# Tuning a nanobody against a KfrB domain

The target is a bacterial KfrB domain-containing protein: MKQRVLVMNGQRLLQNEQGGQWATSKVDKAGVIKPGIYDIYLAGDADKAKTYAGVIVHADGVSVYQQVGKTLIKHAASDFAKVPGTGIDTSVSYEDGQAHSSSASVKQGRKLSR

The starting binder is a nanobody: QVQLVETGGGLVQPGGSLRLSCTASGFTVGSDYMYWVRQAPGKGLEWLSEIRADSSTTSYADSVKGRFTISRDNAKNTLYLQMNSLQPDDTAVYFCAKADRGGGQQFSQFDYWGQGTQVTVSS

The predicted pose of the binder on its target:
Amino acid sequence: MKQRVLVMNGQRLLQNEQGGQWATSKVDKAGVIKPGIYDIYLAGDADKAKTYAGVIVHADGVSVYQQVGKTLIKHAASDFAKVPGTGIDTSVSYEDGQAHSSSASVKQGRKLSR
Amino acid sequence: QVQLVETGGGLVQPGGSLRLSCTASGFTVGSDYMYWVRQAPGKGLEWLSEIRADSSTTSYADSVKGRFTISRDNAKNTLYLQMNSLQPDDTAVYFCAKADRGGGQQFSQFDYWGQGTQVTVSS
Repeated sequence: MKQRVLVMNGQRLLQNEQGGQWATSKVDKAGVIKPGIYDIYLAGDADKAKTYAGVIVHADGVSVYQQVGKTLIKHAASDFAKVPGTGIDTSVSYEDGQAHSSSASVKQGRKLSR
Repeated sequence: QVQLVETGGGLVQPGGSLRLSCTASGFTVGSDYMYWVRQAPGKGLEWLSEIRADSSTTSYADSVKGRFTISRDNAKNTLYLQMNSLQPDDTAVYFCAKADRGGGQQFSQFDYWGQGTQVTVSS
């Protein structure tokens, strides 16, 4: 079953191909995903030696799909303690096989609780 | 400045045909990837067709393959969608879109799209 994401008019449409037709299974907010067609079924597997920064185009209980520059990267959802939110610019890195995500827009100088 | 204007929508009976036009300004239609998408009432957007910048190479969603034909006329700077054998489920607002293929084969991001033209298939 092929999946893709269509983004237009502020909407994010998760689509599945079945019987030669695309059907929308979910509609939600696009967040910061640019309008377009994202063929997440063509995403390449993440290299856990790398850190990836980019927008989460789709995330579910199985996989996390991220636009990183000119590519789509697929992470296993089971590698995350908590699956990152769709439509958010995110940095993903790995430590001991575990995926860690954070907002790519974290501002310098934010005061932390002691 | 890039603009896209869709025209040619209207009311048509089931089994009928329409040709939609998408007139571009601010870029040459043959210089980039162009798409047709639609949105039916109360439904999400549906990708229909793509025409590649460098050729007449085209692709279609399986739901419209054999019934719809994307084409362009570079002299008129216009993209077309010929729609045949129309049925009530084809009722939608139809948009053309220009895309930057910066993502290679994995994704296309729309730079610009028009306001849409309404197609209604009803007896």

The nanobody's CDR3 loop lies along target residues K34 to D39, pairing backbone to backbone, and reaches across to target Q67, K70, T71 and L72. Its framework covers target M8. Numbering is sequential along each chain and follows no antibody scheme.

All structures and binding outcomes here come from calculation, and none has been measured. Each variant is compared with the template, the best design up to that point.

## CDR3 and the strand it runs along

What does Y35H/F107V do? In the binder, CDR1's Y35 rests on target I37, while CDR3's F107 lies against target Y38, Q67, K70, T71 and L72.

Prediction: Binding is about the same, and the template stays. H35 still meets target I37. V107 loses target T71 but adds a backbone hydrogen bond to target K70, so a large ring seems optional here.

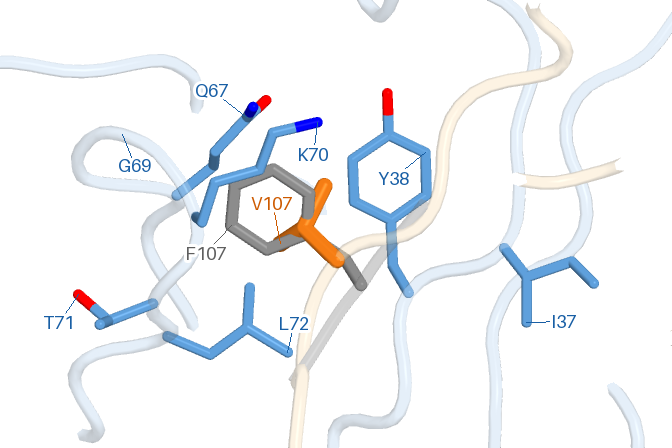
F107V beside target Y38, Q67, K70 and L72, with the old side chain gray, the new one orange and the target blue. In every panel, a dashed line is a polar contact in that particular model; a bond that most other predictions lack is treated as absent in the text.

How does Q109D fare? This CDR3 glutamine touches target K34 and hydrogen-bonds to target Y38.

Prediction: The calculation strongly disfavors it and finds no reliable pose. One possible reason is the cost of drawing a charged group out of water, close to the target's backbone.

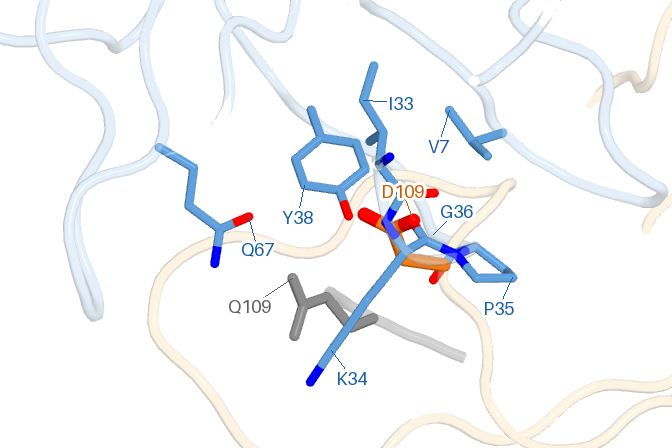
Q109D laid onto the template's pose, near target K34, P35, G36 and Y38.

What about F107V/S108T? Binder F107 occupies the patch around target Y38 and L72, and its neighbor S108 pairs with the backbone of target I37.

Prediction: The variant is level with the template. Valine behaves as before, and T108 keeps the bond to target I37, which needs only main-chain atoms.

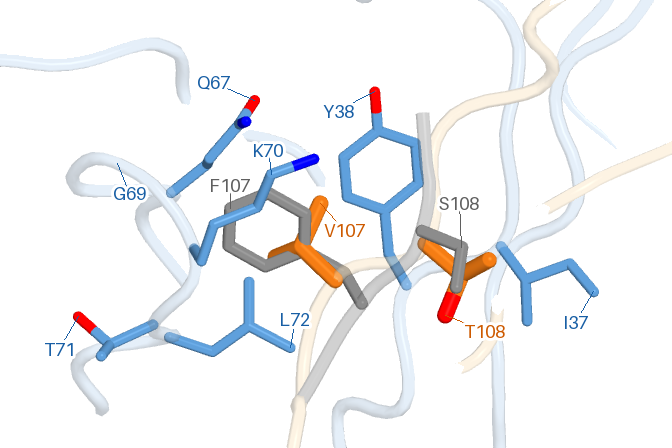
F107V/S108T with target I37, Y38, K70 and L72.

What follows from Q106D/F110Y? Binder Q106 hydrogen-bonds to the backbone of target D39, L42 and L72. Binder F110 nestles among target L6, M8, P35, G36 and I37.

Prediction: Binding is predicted to weaken greatly, and no dependable pose emerges. Aspartate may be too short to replace glutamine, and tyrosine's hydroxyl may suit a greasy site poorly, but the two effects cannot be separated.

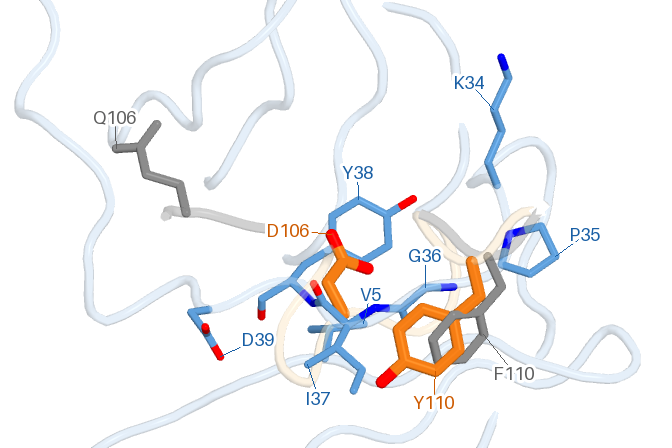
Q106D/F110Y laid onto the template's pose, along target K34 to D39.

And F110S, which swaps the binder's ring against target L6, M8 and I37 for a small polar group?

Prediction: It is heavily disfavored by the calculation, with no clear placement on the target. Serine probably leaves this hydrophobic surface unfilled.

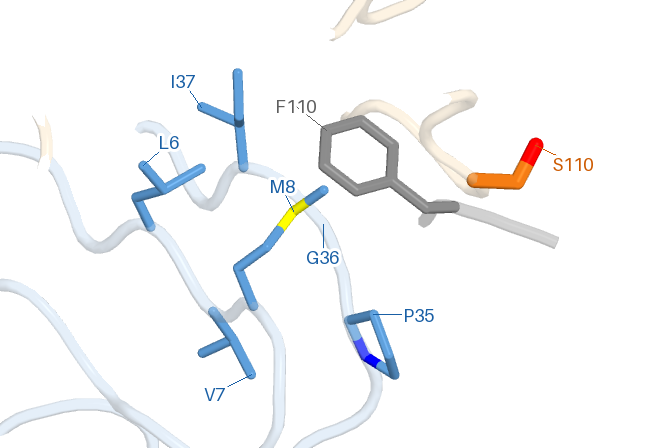
F110S among target L6, M8, P35 and I37.

Does S108A matter? It removes the hydroxyl from the binder residue paired with target I37.

Prediction: Binding is essentially unchanged. A108 retains the backbone bond, as threonine does, suggesting that the main chain does the work.

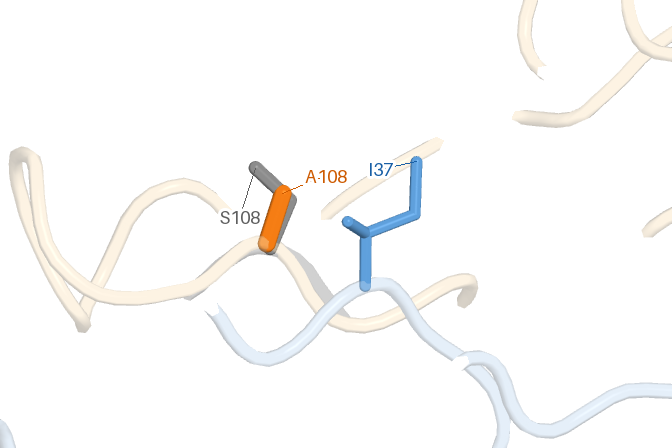
S108A next to target I37.

What happens with Q106T/F107K? These binder neighbors share target T71 and L72, with Q106 also reaching target L42 and F107 target K70.

Prediction: The pair is predicted to weaken binding, and its pose is uncertain. Threonine may fall short of glutamine's partners, or lysine may be repelled by target K70.

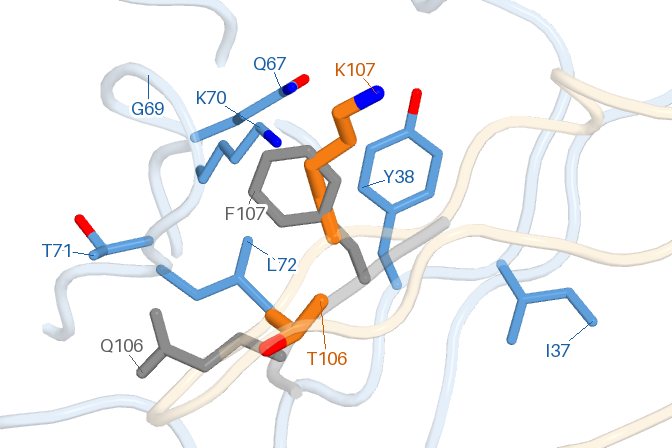
Q106T/F107K near target Y38, K70, T71 and L72.

What is the effect of R101K, at a CDR3 position with no lasting target contact?

Prediction: The calculation is indifferent. K101 only grazes target D39, and keeping the positive charge probably disturbs little.

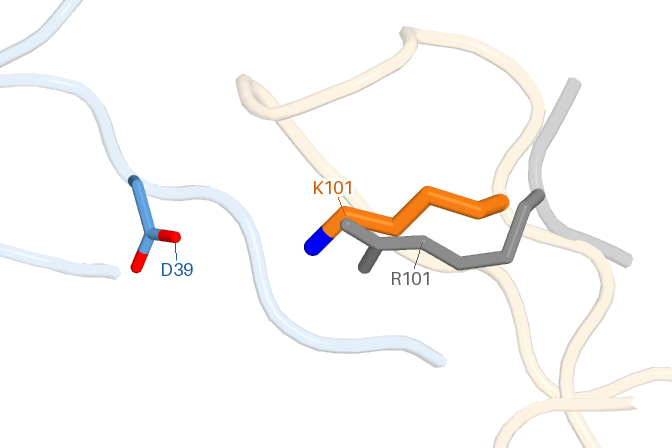
R101K near target D39.

How about F110M, which puts a flexible hydrophobic chain where the binder's ring meets target L6, M8 and I37?

Prediction: It is predicted to weaken binding sharply, leaving no trustworthy pose. Taken with serine, this suggests that the site needs phenylalanine's flat bulk as well as its greasiness. The starting design remains the template.

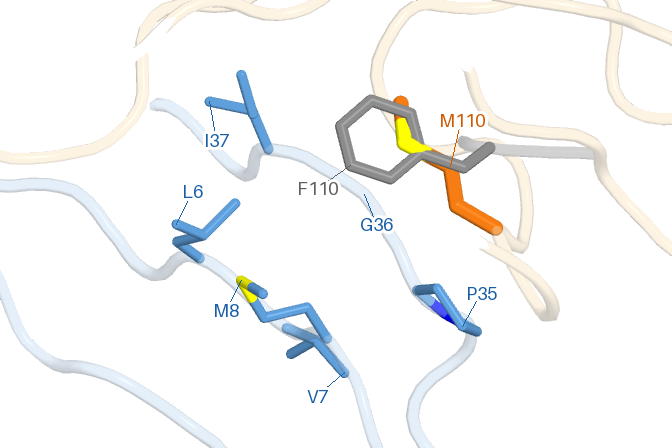
F110M among target L6, M8, P35 and I37.

## CDR1 and its CDR3 neighbors

What does D32Y/F107V bring? Binder D32, in CDR1, has no consistent contact, while F107 covers the patch around target Y38 and L72.

Prediction: The pair is favored by the calculation and becomes the template. Y32 also lacks a regular partner, and V107 keeps most of the patch. Elsewhere, binder W47 gains contact with target M8 and binder S59 with target W22, while binder D100 forms a salt bridge with target K70. Some contacts lapse, including binder F110's backbone bond to target P35. The interface may have settled differently, though neither change is tested alone.

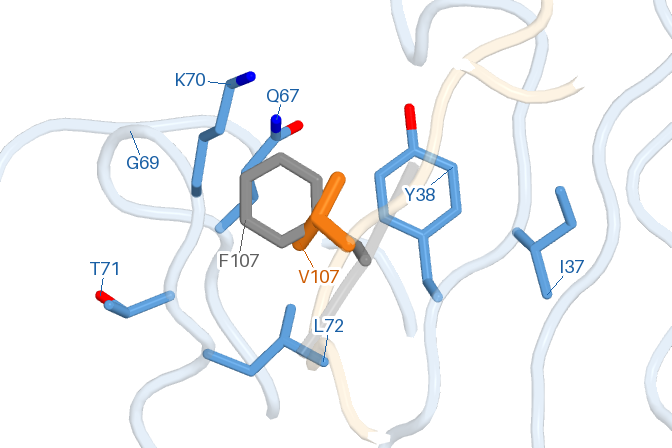
F107V against target Y38, Q67, K70 and L72.

Where does Y35F/A99R lead? Binder Y35 rests on target I37, which CDR3's A99 only brushes.

Prediction: It is disfavored by the calculation. Both new residues meet target I37, and R99 forms a salt bridge with target D39, but it also approaches the positive target R4. Binder S59 and S108 lose packing on target W22 and I37, respectively. Repulsion may outweigh the bridge, although the missing tyrosine hydroxyl could contribute.

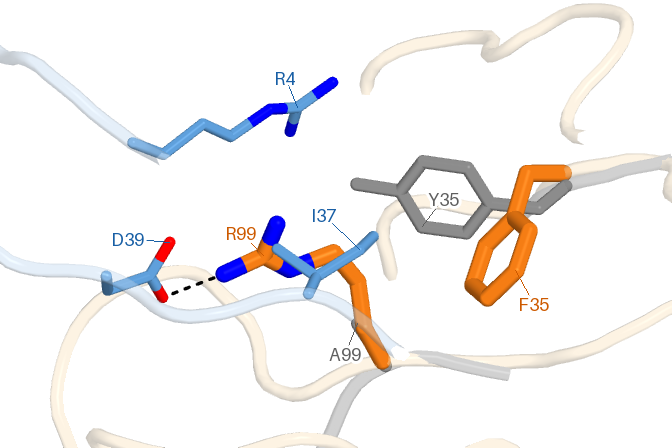
Y35F/A99R near target R4, I37 and D39, with the old binder laid onto the new pose.

What of Q109V? In this template, binder Q109 only skims target K34, P35, G36, Y38 and Q67.

Prediction: Binding holds about level, so glutamine stays. V109 makes only glancing contacts, and binder F110 loses its packing on target P35. Since valine is tolerated, aspartate's earlier penalty may reflect its charge, though the templates differ.

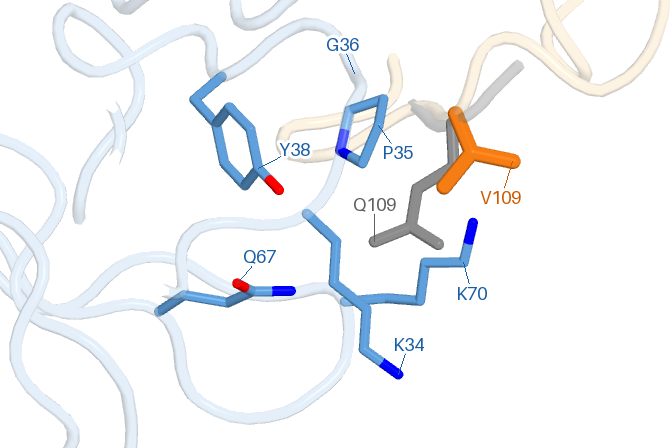
Q109V near target K34, P35, G36 and Y38.

## CDR2 beside target Q21 and W22

Does T58S make a difference? Binder T58 hydrogen-bonds to target Q21 through both backbone and side chain.

Prediction: The change is predicted to strengthen binding and is carried forward. S58 hardly reaches target Q21, so the contacts do not explain the gain.

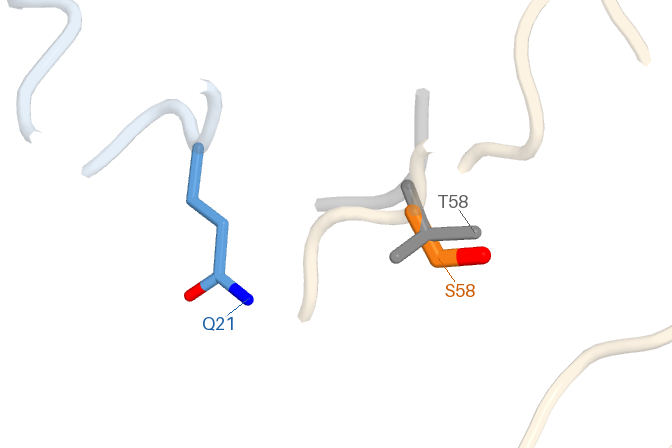
T58S beside target Q21.

And S59E, next door? Binder S59 lies against target W22 and hydrogen-bonds to its backbone.

Prediction: The calculation disfavors it. E59 still touches target W22, and binder Q109 regains target K34, but the hydrogen bond is gone. A likely reason is that a carboxylate cannot donate one as serine's hydroxyl can.

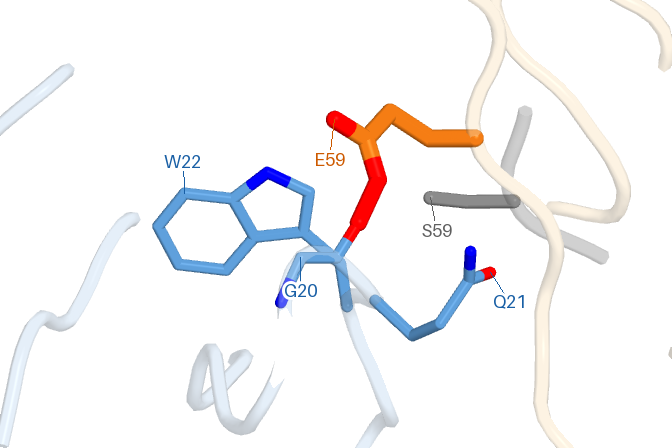
S59E beside target G20, Q21 and W22.

## The middle of CDR3

What comes of G103A? This binder residue sits in a run of glycines and has no stable target contact.

Prediction: It is strongly favored by the calculation and joins the template. A103 has no stable contact either, but binder L45 gains a hydrogen bond to target N9, and binder W47 reaches target R4 and I37. Binder E50 loses its salt bridge to target R4, and binder F110 its packing on target P35. Alanine allows fewer backbone shapes than glycine, so it may steady the loop.

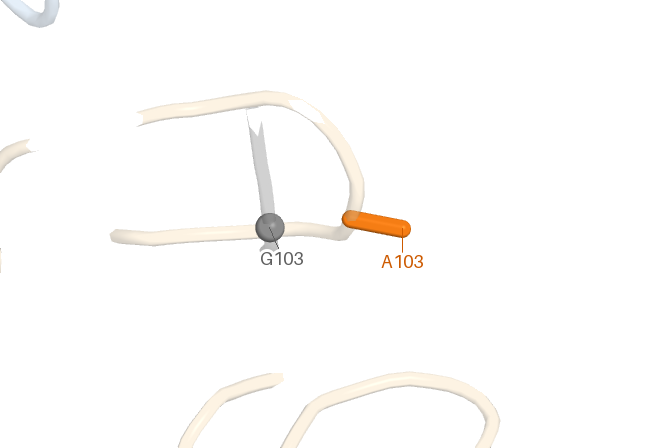
G103A, with the old binder laid onto the new pose and no target residue close enough to draw.

How does V107E fare? Binder V107 lies against target Y38, Q67, K70 and L72, with a backbone bond to that lysine.

Prediction: Binding is predicted to weaken severely, with no convincing pose, and valine stays. Despite the nearby lysine, this patch seems to prefer a nonpolar partner, which also fits the outcome of Q106T/F107K.

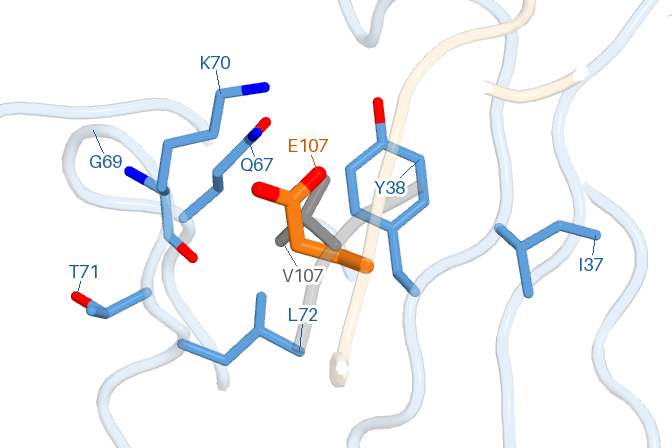
V107E against target Y38, Q67, K70 and L72.

## The whole interface

The best design carries D32Y/T58S/G103A/F107V and is strongly favored over the start by the calculation: QVQLVETGGGLVQPGGSLRLSCTASGFTVGSYYMYWVRQAPGKGLEWLSEIRADSSTSSYADSVKGRFTISRDNAKNTLYLQMNSLQPDDTAVYFCAKADRGAGQQVSQFDYWGQGTQVTVSS

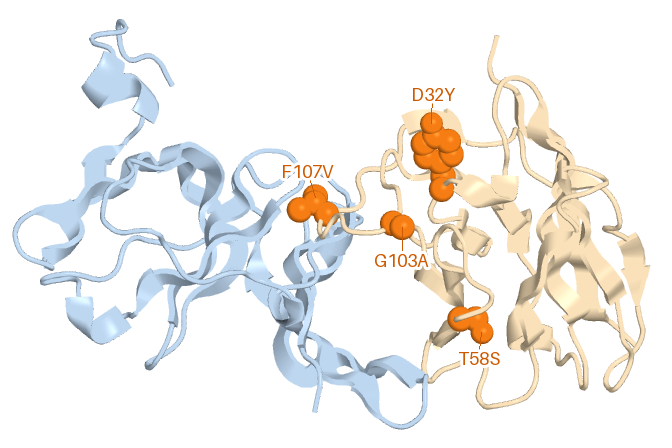
The final complex, with the target pale blue, the binder pale orange and side chains that differ from the start as orange spheres.

The predictions favor a binder whose CDR3 pairs with the backbone of target I37, D39 and K70. They prefer phenylalanine at binder position 110, over target M8, G36 and I37, and a nonpolar residue at 107, where valine suffices. Binder Q106 looks worth keeping for its bonds to the target's backbone, although it is never changed alone. Binder position 108 accepts serine, threonine or alanine.

Around this core, binder V37, L45 and W47 cover target M8, and binder Y60 and D62 pair with the backbone around target W22. Binder D100 and R101 form salt bridges with target K70 and D39, respectively. The calculations also favor serine at binder positions 58 and 59 and alanine at 103, which may act through loop shape.

They argue against acidic residues at binder positions 59, 107 and 109, and against serine or methionine at 110. Positive charges at 99 and 107 are also suspect, though that evidence comes only from paired changes.